A minibinder against phosphatidylglycerophosphatase A

The target, bacterial phosphatidylglycerophosphatase A: MGRSFTLKESIAFYMATVGGLGKSLEGRMPGTAVTLLALLIRWIYEADWYTISILFILGVWSSERLSKFLGERDPSPIVIDEFVGYFVAMWNLDEIMLLPSFFLFRLLDIVKPFPVNLFERLPGGWGIMMDDVAAGFLTNGLILLGLWFWGMVR

The starting minibinder, 84 residues long: MTEMLKATIIMNIKAIAELLAAFDEAKKKGDKKEERRLKKKLIELADLLKMGADTYYIFVPEEEEFVEYALDIGDETLEILHNN

The two are predicted to dock like this:
Amino acid sequence: MGRSFTLKESIAFYMATVGGLGKSLEGRMPGTAVTLLALLIRWIYEADWYTISILFILGVWSSERLSKFLGERDPSPIVIDEFVGYFVAMWNLDEIMLLPSFFLFRLLDIVKPFPVNLFERLPGGWGIMMDDVAAGFLTNGLILLGLWFWGMVR
Amino acid sequence: MTEMLKATIIMNIKAIAELLAAFDEAKKKGDKKEERRLKKKLIELADLLKMGADTYYIFVPEEEEFVEYALDIGDETLEILHNN
Repeated sequence: MGRSFTLKESIAFYMATVGGLGKSLEGRMPGTAVTLLALLIRWIYEADWYTISILFILGVWSSERLSKFLGERDPSPIVIDEFVGYFVAMWNLDEIMLLPSFFLFRLLDIVKPFPVNLFERLPGGWGIMMDDVAAGFLTNGLILLGLWFWGMVR
Repeated sequence: MTEMLKATIIMNIKAIAELLAAFDEAKKKGDKKEERRLKKKLIELADLLKMGADTYYIFVPEEEEFVEYALDIGDETLEILHNN
């Protein structure tokens, strides 16, 4: 990024990159690193749905602004979507599921199977955020189904 | 926890197999955009698979053969992508 930032653009940059971490790790799997950070935070703190919703809305705004500033649809420094998505994936799950949810969420976010891929059509920050939220939702559901079948077998 | 972690590794292996087949088809068709899209996904999946296998080994070291199999798939995938 060679242009100077306005205050609004600076705020959007730091929100979208989770304090600049996404930029610092560019080219070194910043999404995985930020998802690991989200895992560590979730280990000690369970966010309520109000907090997740607020973070989602801030993510849509900041991702939209950074995407427009960089002229890219989904710039690699944007990692707030993965942070929010992981919290969705771990919604109402026991901490014993932190690692299975981590790997499943990353897998689904990379592959983008149906219905995750439908959200790629959404404009701007909505598309950026909804892909990861959908992957998180699918992860959560698959974990719950796995627990349900495990409980029924036993 | 370990059962679900193993399931994610198996799903990752299956996803790699499917995307490698799609990658080969994209190469045959000359669809460079799809080829590059799939290559990026495959690199990420291979790295994730190796991380998952290493993590699983920490909790279930007695399944050394499964872990080694998963790591080999990850390494072979990355090698295929580098050579193509």

The site was a largely helical, hydrophobic surface. Binder helix 1 lay against target P100, F103, L104 and L107, with its M4 reaching target I143, G146 and L147. Helix 2 ran from target I110 and V111, past R106, M29 and F103, to L99.

All structures and binding outcomes here were predicted by computation, and none was measured. Each mutant was made from the running best, initially the starting design, and compared with it. Only improvements were carried forward.

The E3V, L48M mutant was predicted to be a roughly neutral change. Binder V3 let go of target W150, while M48 kept target F103 and R106 and exchanged L107 for F102. A flexible hydrophobic chain seemed an acceptable substitute for leucine.

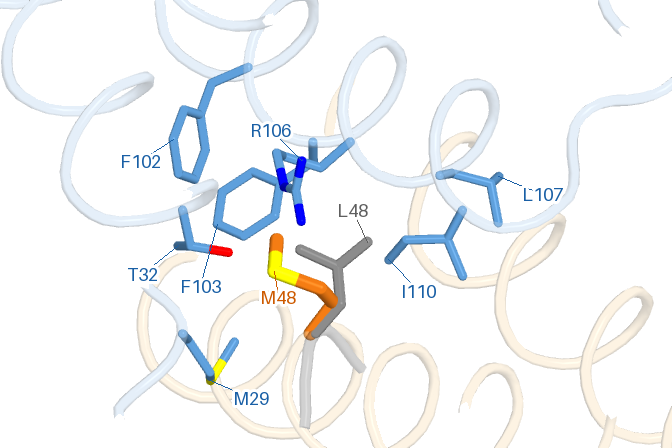
L48M near target F102, F103, R106 and L107, with the old side chain gray, the new one orange and target residues blue. These views use one predicted model apiece and draw its polar contacts as dashes; only those that persist from model to model count as bonds in the text.

The interaction between the target and the A15F, L48F mutant was predicted to suffer. Binder F15 pressed against target L107 and V111, which alanine had only grazed, and F48 added target I110. However, binder K41, D47 and T55 lost packing, suggesting that the rings displaced helix 2.

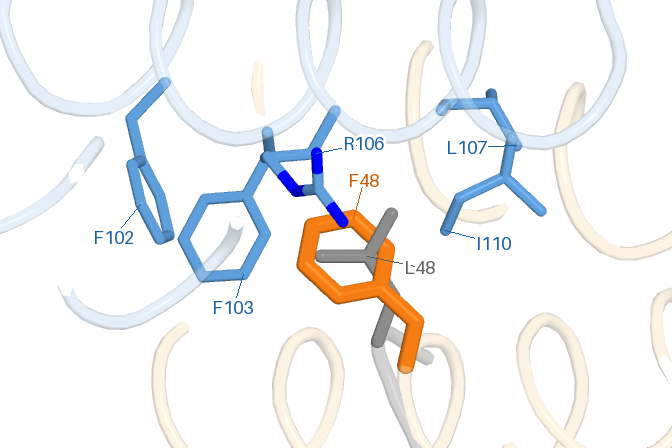
L48F beside target F103, R106, L107 and I110.

L5F and L45F in the binder greatly weakened predicted binding. Binder L5 had rested on target F103, and L45 on target I110 and V111, but the mutant could not be placed reliably. One or both rings may have been too bulky.

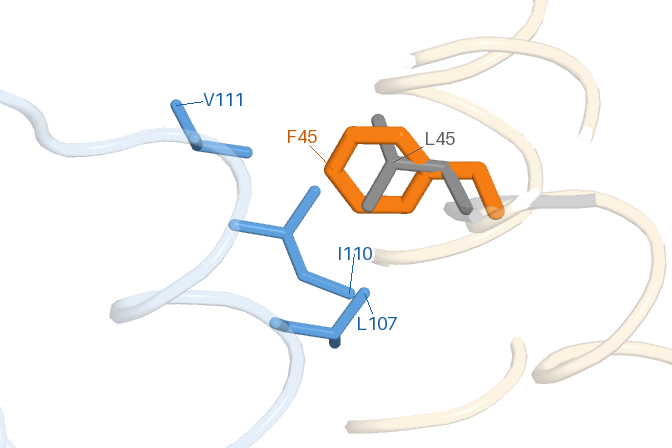
L45F beside target L107, I110 and V111.

The T8Y, A15L, E44F mutant was predicted to be a far worse binder. The original residues had met target L104, lightly touched L107 and V111, and lain against I110, respectively. With all three enlarged, no dependable complex emerged, so crowding was plausible but could not be located.

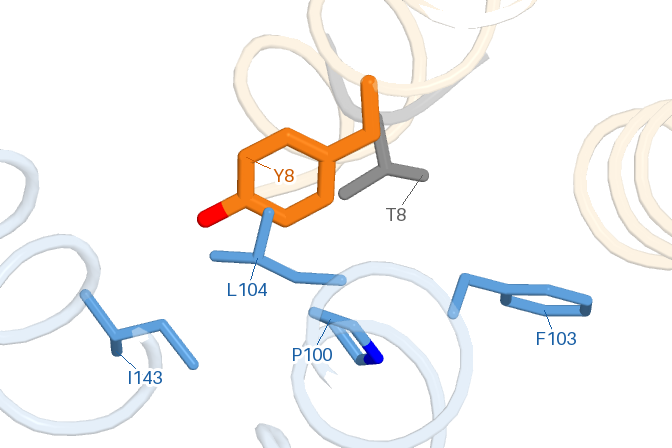
T8Y among target P100, F103, L104 and I143.

The modelled interaction with the M1L, L5V, F59V mutant suffered. Binder L1 retained target I96 and P100, but V5 touched target P100 instead of F103, and V59 lost target L99. The shorter side chains probably covered this hydrophobic patch less well.

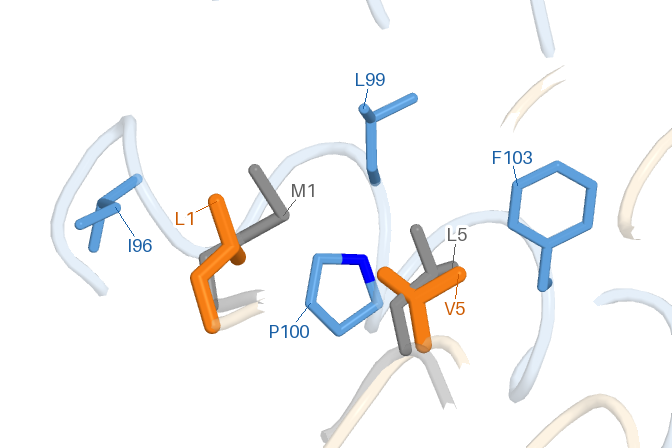
M1L and L5V near target I96, L99, P100 and F103.

L5Q, L48Y and F59L in the binder sharply weakened predicted binding and left its position uncertain. Both original leucines had touched target F103, and the phenylalanine target L99. Bringing polar groups to the F103 ring may have been costly, although no mutation was tested alone.

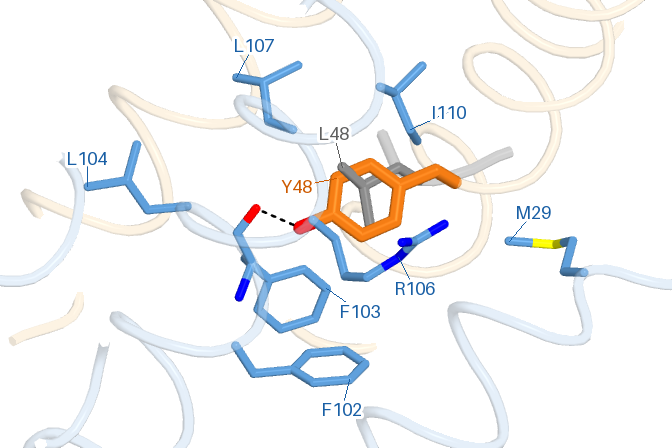
L48Y near target F102, F103, R106 and L107.

The E44I, L48K mutant was computed to be a much worse binder, with no trustworthy placement. Binder E44 had lain against target I110, and L48 against target F103, R106 and L107. Lysine would put a positive charge among hydrophobic groups and beside an arginine, a likely penalty.

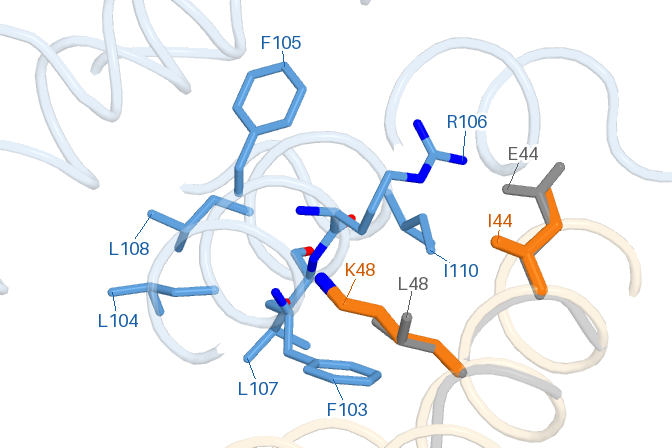
L48K and E44I laid onto the earlier design's pose, near target F103, R106, L107 and I110.

The predicted interaction with the K14I, I73V mutant was essentially unaffected. Neither binder position, in helices 1 and 3 respectively, made lasting contact with the target before or after mutation.

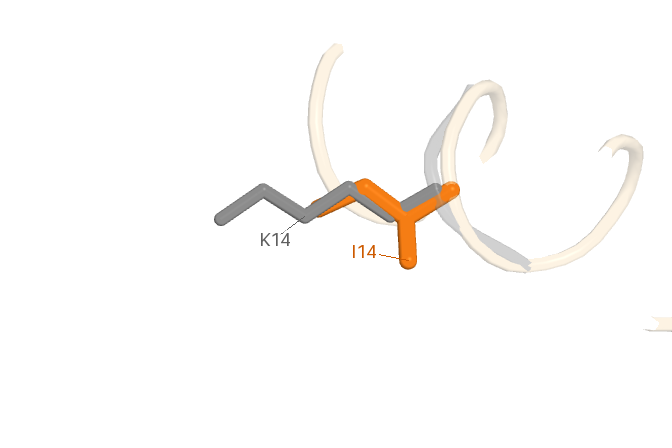
K14I, with no target residue close enough to draw.

I43H and D47M in the binder strengthened predicted binding, and this mutant became the running best. Binder position 43 stayed off the target, while position 47 touched target M29 before and after. Methionine plausibly suited that nonpolar neighbor better than a carboxylate, which is costly to shield from water, but the two mutations were not separated.

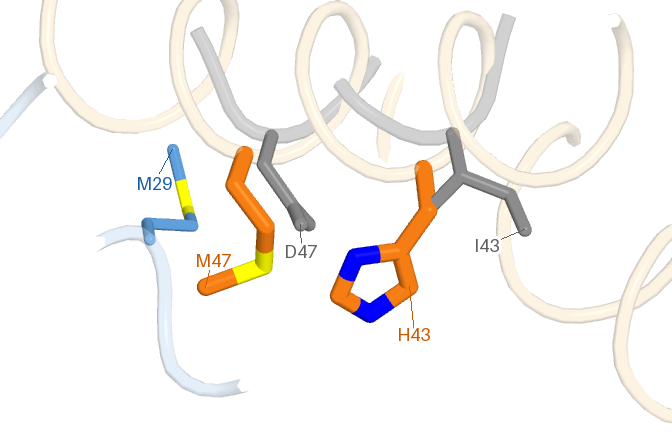
D47M and I43H with target M29.

The T8V, N12H mutant was predicted to be a better binder and became the running best. Binder V8 kept target L104, H12 kept target L107, and both gained F103. Valine replaced a hydroxyl with a methyl at similar size, and histidine offered a flat ring, so both may have improved packing. Elsewhere, binder E44 gained a hydrogen bond to target T32 and a salt bridge to R106, and binder K41 moved its hydrogen bond from the backbone of target V111 to that of I110. Packing against target M97 and V111 was lost.

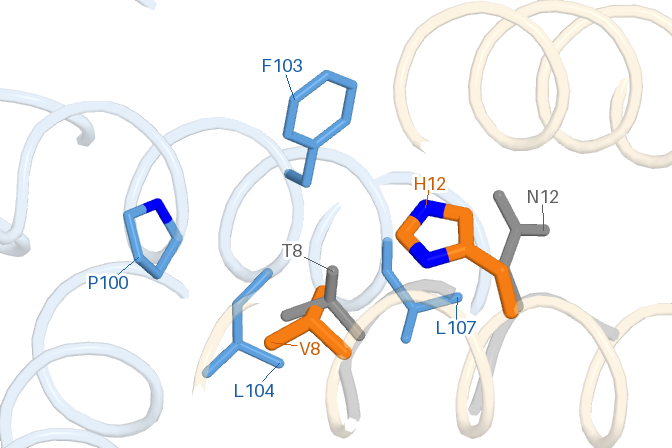
T8V and N12H against target F103, L104 and L107.

The interaction between the target and the V8F, H12L mutant was predicted to suffer greatly. Binder F8 added target L107, but L12 lost target F103. Binder M11 also left target L104 and L107, and M4 left target G146. A ring at position 8 may have propped helix 1 away, consistent with the earlier mutant containing T8Y.

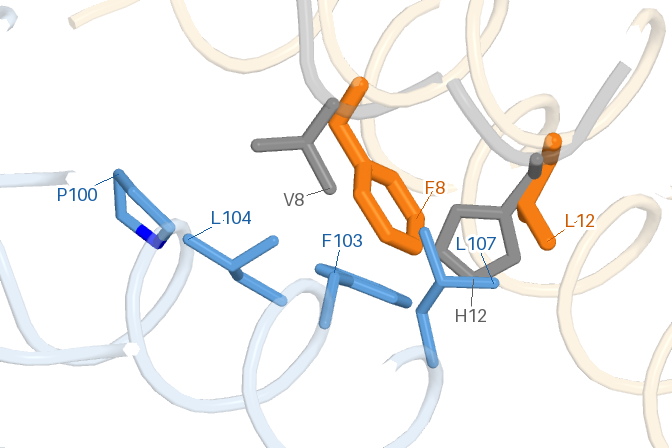
V8F and H12L near target F103, L104 and L107.

R36H and G52I in the binder left predicted binding about as it was. Position 36 remained off the interface, while I52 settled against target F103, which glycine had scarcely reached. Binder L5 shifted from target F103 to L99, and binder T55 lost L99, so gains and losses may have cancelled.

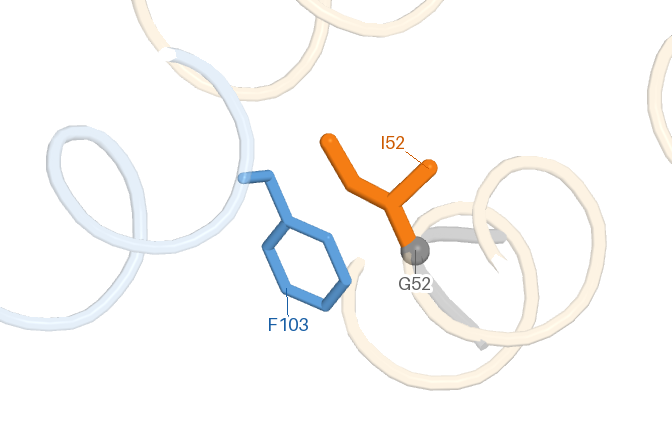
G52I beside target F103.

The M51F, G52L mutant was computed to be about neutral. Binder F51 added target F102 to its F103 contact, and L52 also met F103. Again binder L5 moved to target L99 and T55 lost it. More bulk around F103 evidently did not guarantee a gain.

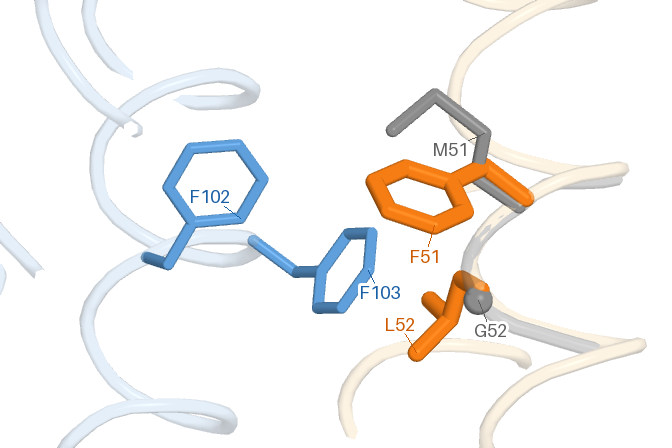
M51F and G52L beside target F102 and F103.

The modelled interaction with the M1K, L48D mutant suffered. Binder K1 kept target I96 but lost P100. Binder D48 formed a salt bridge with target R106 in place of leucine's packing against F102, F103 and R106. The charge pair apparently did not repay the lost hydrophobic contact.

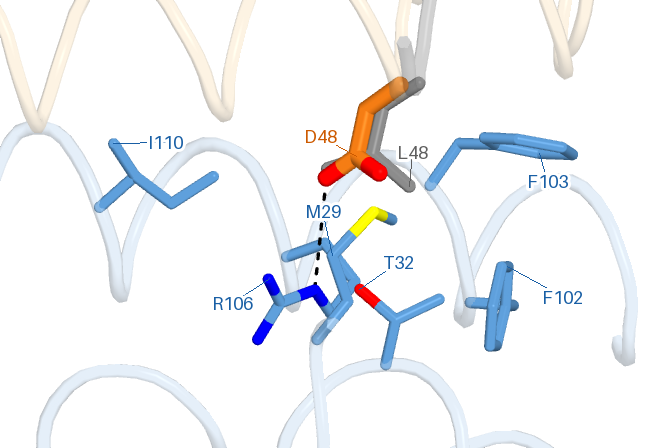
L48D near target F102, F103 and R106.

E3N, L45M and M47R in the binder left predicted binding much the same. N3 still touched target W150, M45 added target V111 to L107 and I110, and R47 stayed on target M29. Arginine's aliphatic stem may have stood in for methionine in a way that the short aspartate could not.

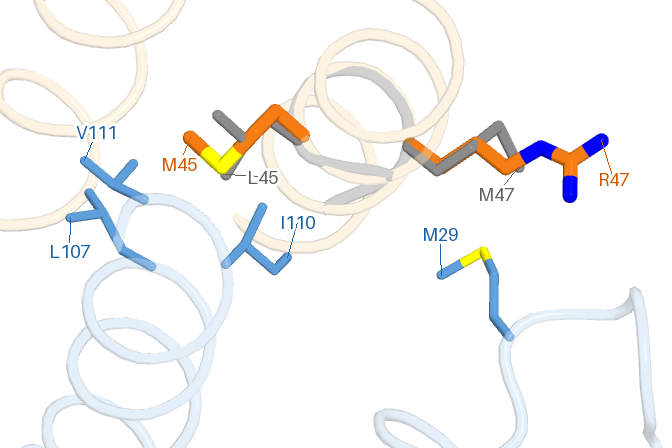
L45M and M47R near target M29, L107, I110 and V111.

The H12V, K41L mutant was predicted to be a worse binder. Binder V12 kept target L107 but lost F103, and L41 touched target I110 without the hydrogen bond to its backbone. Binder E44 also lost its polar links to target T32 and R106. New nonpolar contacts along helix 2 seemingly did not compensate.

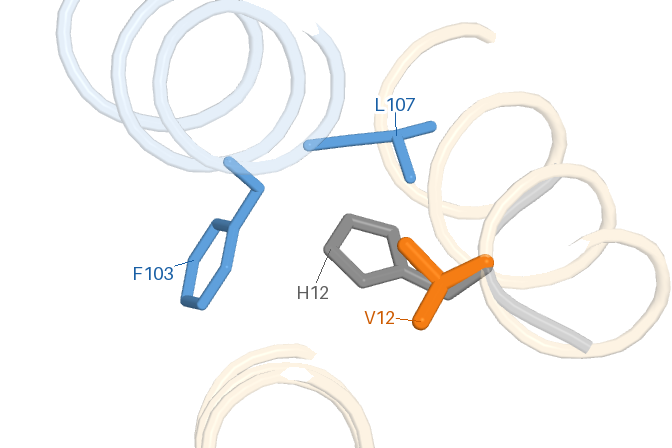
H12V beside target F103 and L107.

The interaction with the A15N, L48K mutant was predicted to suffer severely, and no reliable arrangement was found. Binder A15 had skimmed target L107 and V111, while L48 had covered target F102, F103 and R106. The same result with a different companion mutation strengthened the case against lysine at 48.

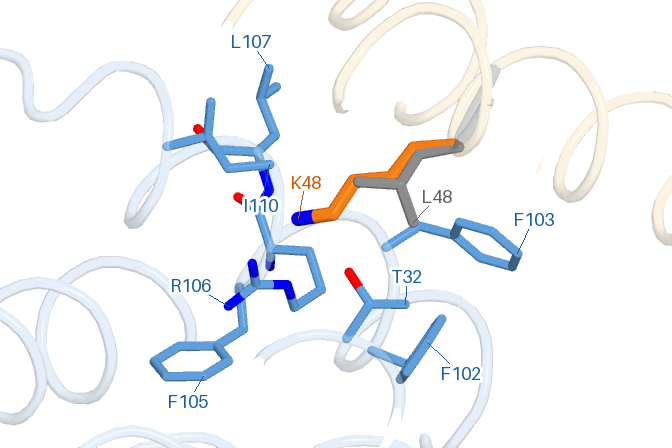
L48K laid onto the earlier design's pose, near target F102, F103 and R106.

E3S, E44Q and M51F in the binder left computed binding about unchanged. S3 lost target W150 and F51 gained target F102. Binder Q44 kept target M29 and I110 but lost the T32 hydrogen bond and R106 salt bridge, suggesting that those links were dispensable or offset by new contacts.

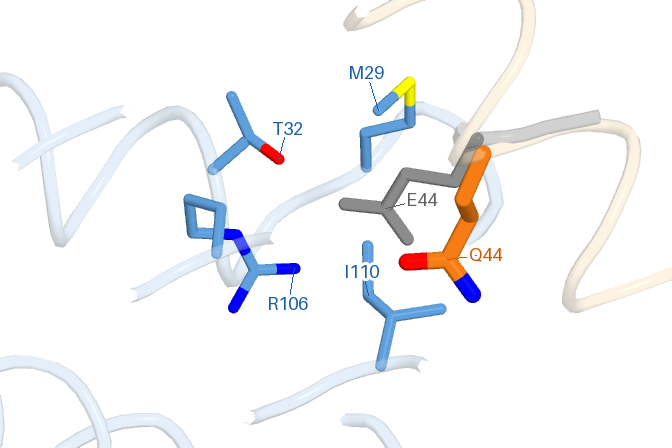
E44Q among target M29, T32, R106 and I110.

The L5Y, G52I, L71K mutant was predicted to be a better binder and became the running best. Binder Y5 lay on target L99 and P100, where leucine had met P100 and F103, and binder I52 took up F103. Binder T55 and F59 lost target L99, and K71 stayed off the interface. Since G52I had been neutral alongside R36H, tyrosine may have complemented it, though a contribution from K71 could not be excluded.

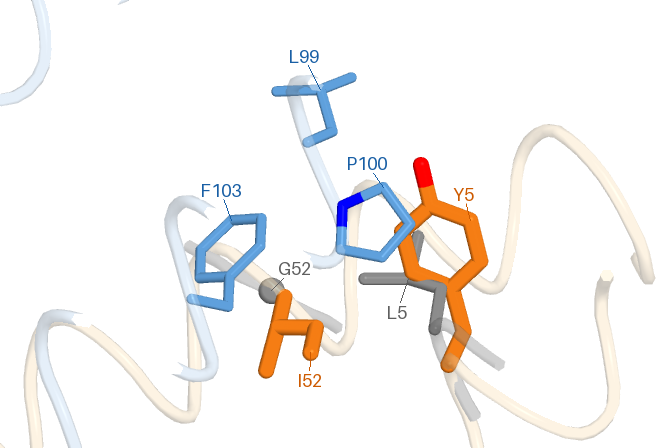
L5Y and G52I against target L99, P100 and F103.

This last mutant was the best overall, predicted to bind far better than the starting design. It carried L5Y, T8V, N12H, I43H, D47M, G52I and L71K.

The final sequence: MTEMYKAVIIMHIKAIAELLAAFDEAKKKGDKKEERRLKKKLHELAMLLKMIADTYYIFVPEEEEFVEYAKDIGDETLEILHNN

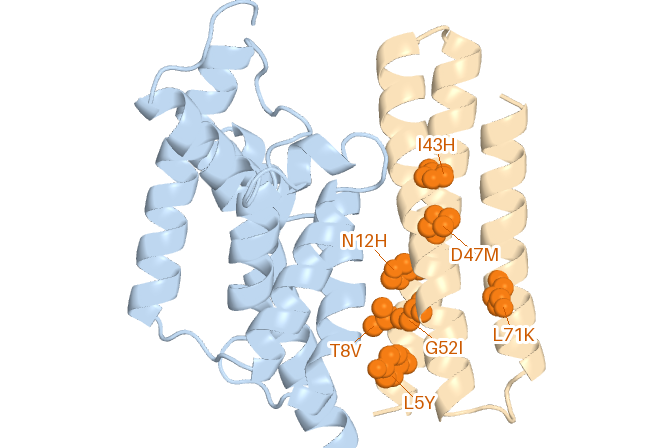
The final complex, with the target pale blue, the binder pale orange and side chains that differ from the start as orange spheres.

The predictions favored close, mostly hydrophobic packing around target F103 from two binder helices. On helix 1, they favored a compact valine at 8 and histidine at 12, with methionines at 1, 4 and 11 covering the neighboring surface. Tyrosine at 5 suited target L99 and P100 when accompanied by isoleucine at 52. On helix 2, leucine or methionine served at 45 and 48, and a long side chain at 47 suited target M29. Lysine at 41 supplied a hydrogen bond to the target backbone, whereas binder position 3 and the charge at 44 appeared negotiable.

The predictions disfavored mutants with a charge at binder position 48, especially a positive one, with large rings at 8, 45 or 48, or with aliphatic replacements for H12. Because every mutant combined changes, these preferences remained inferences, but together they suggested that fit mattered more than added hydrophobic bulk.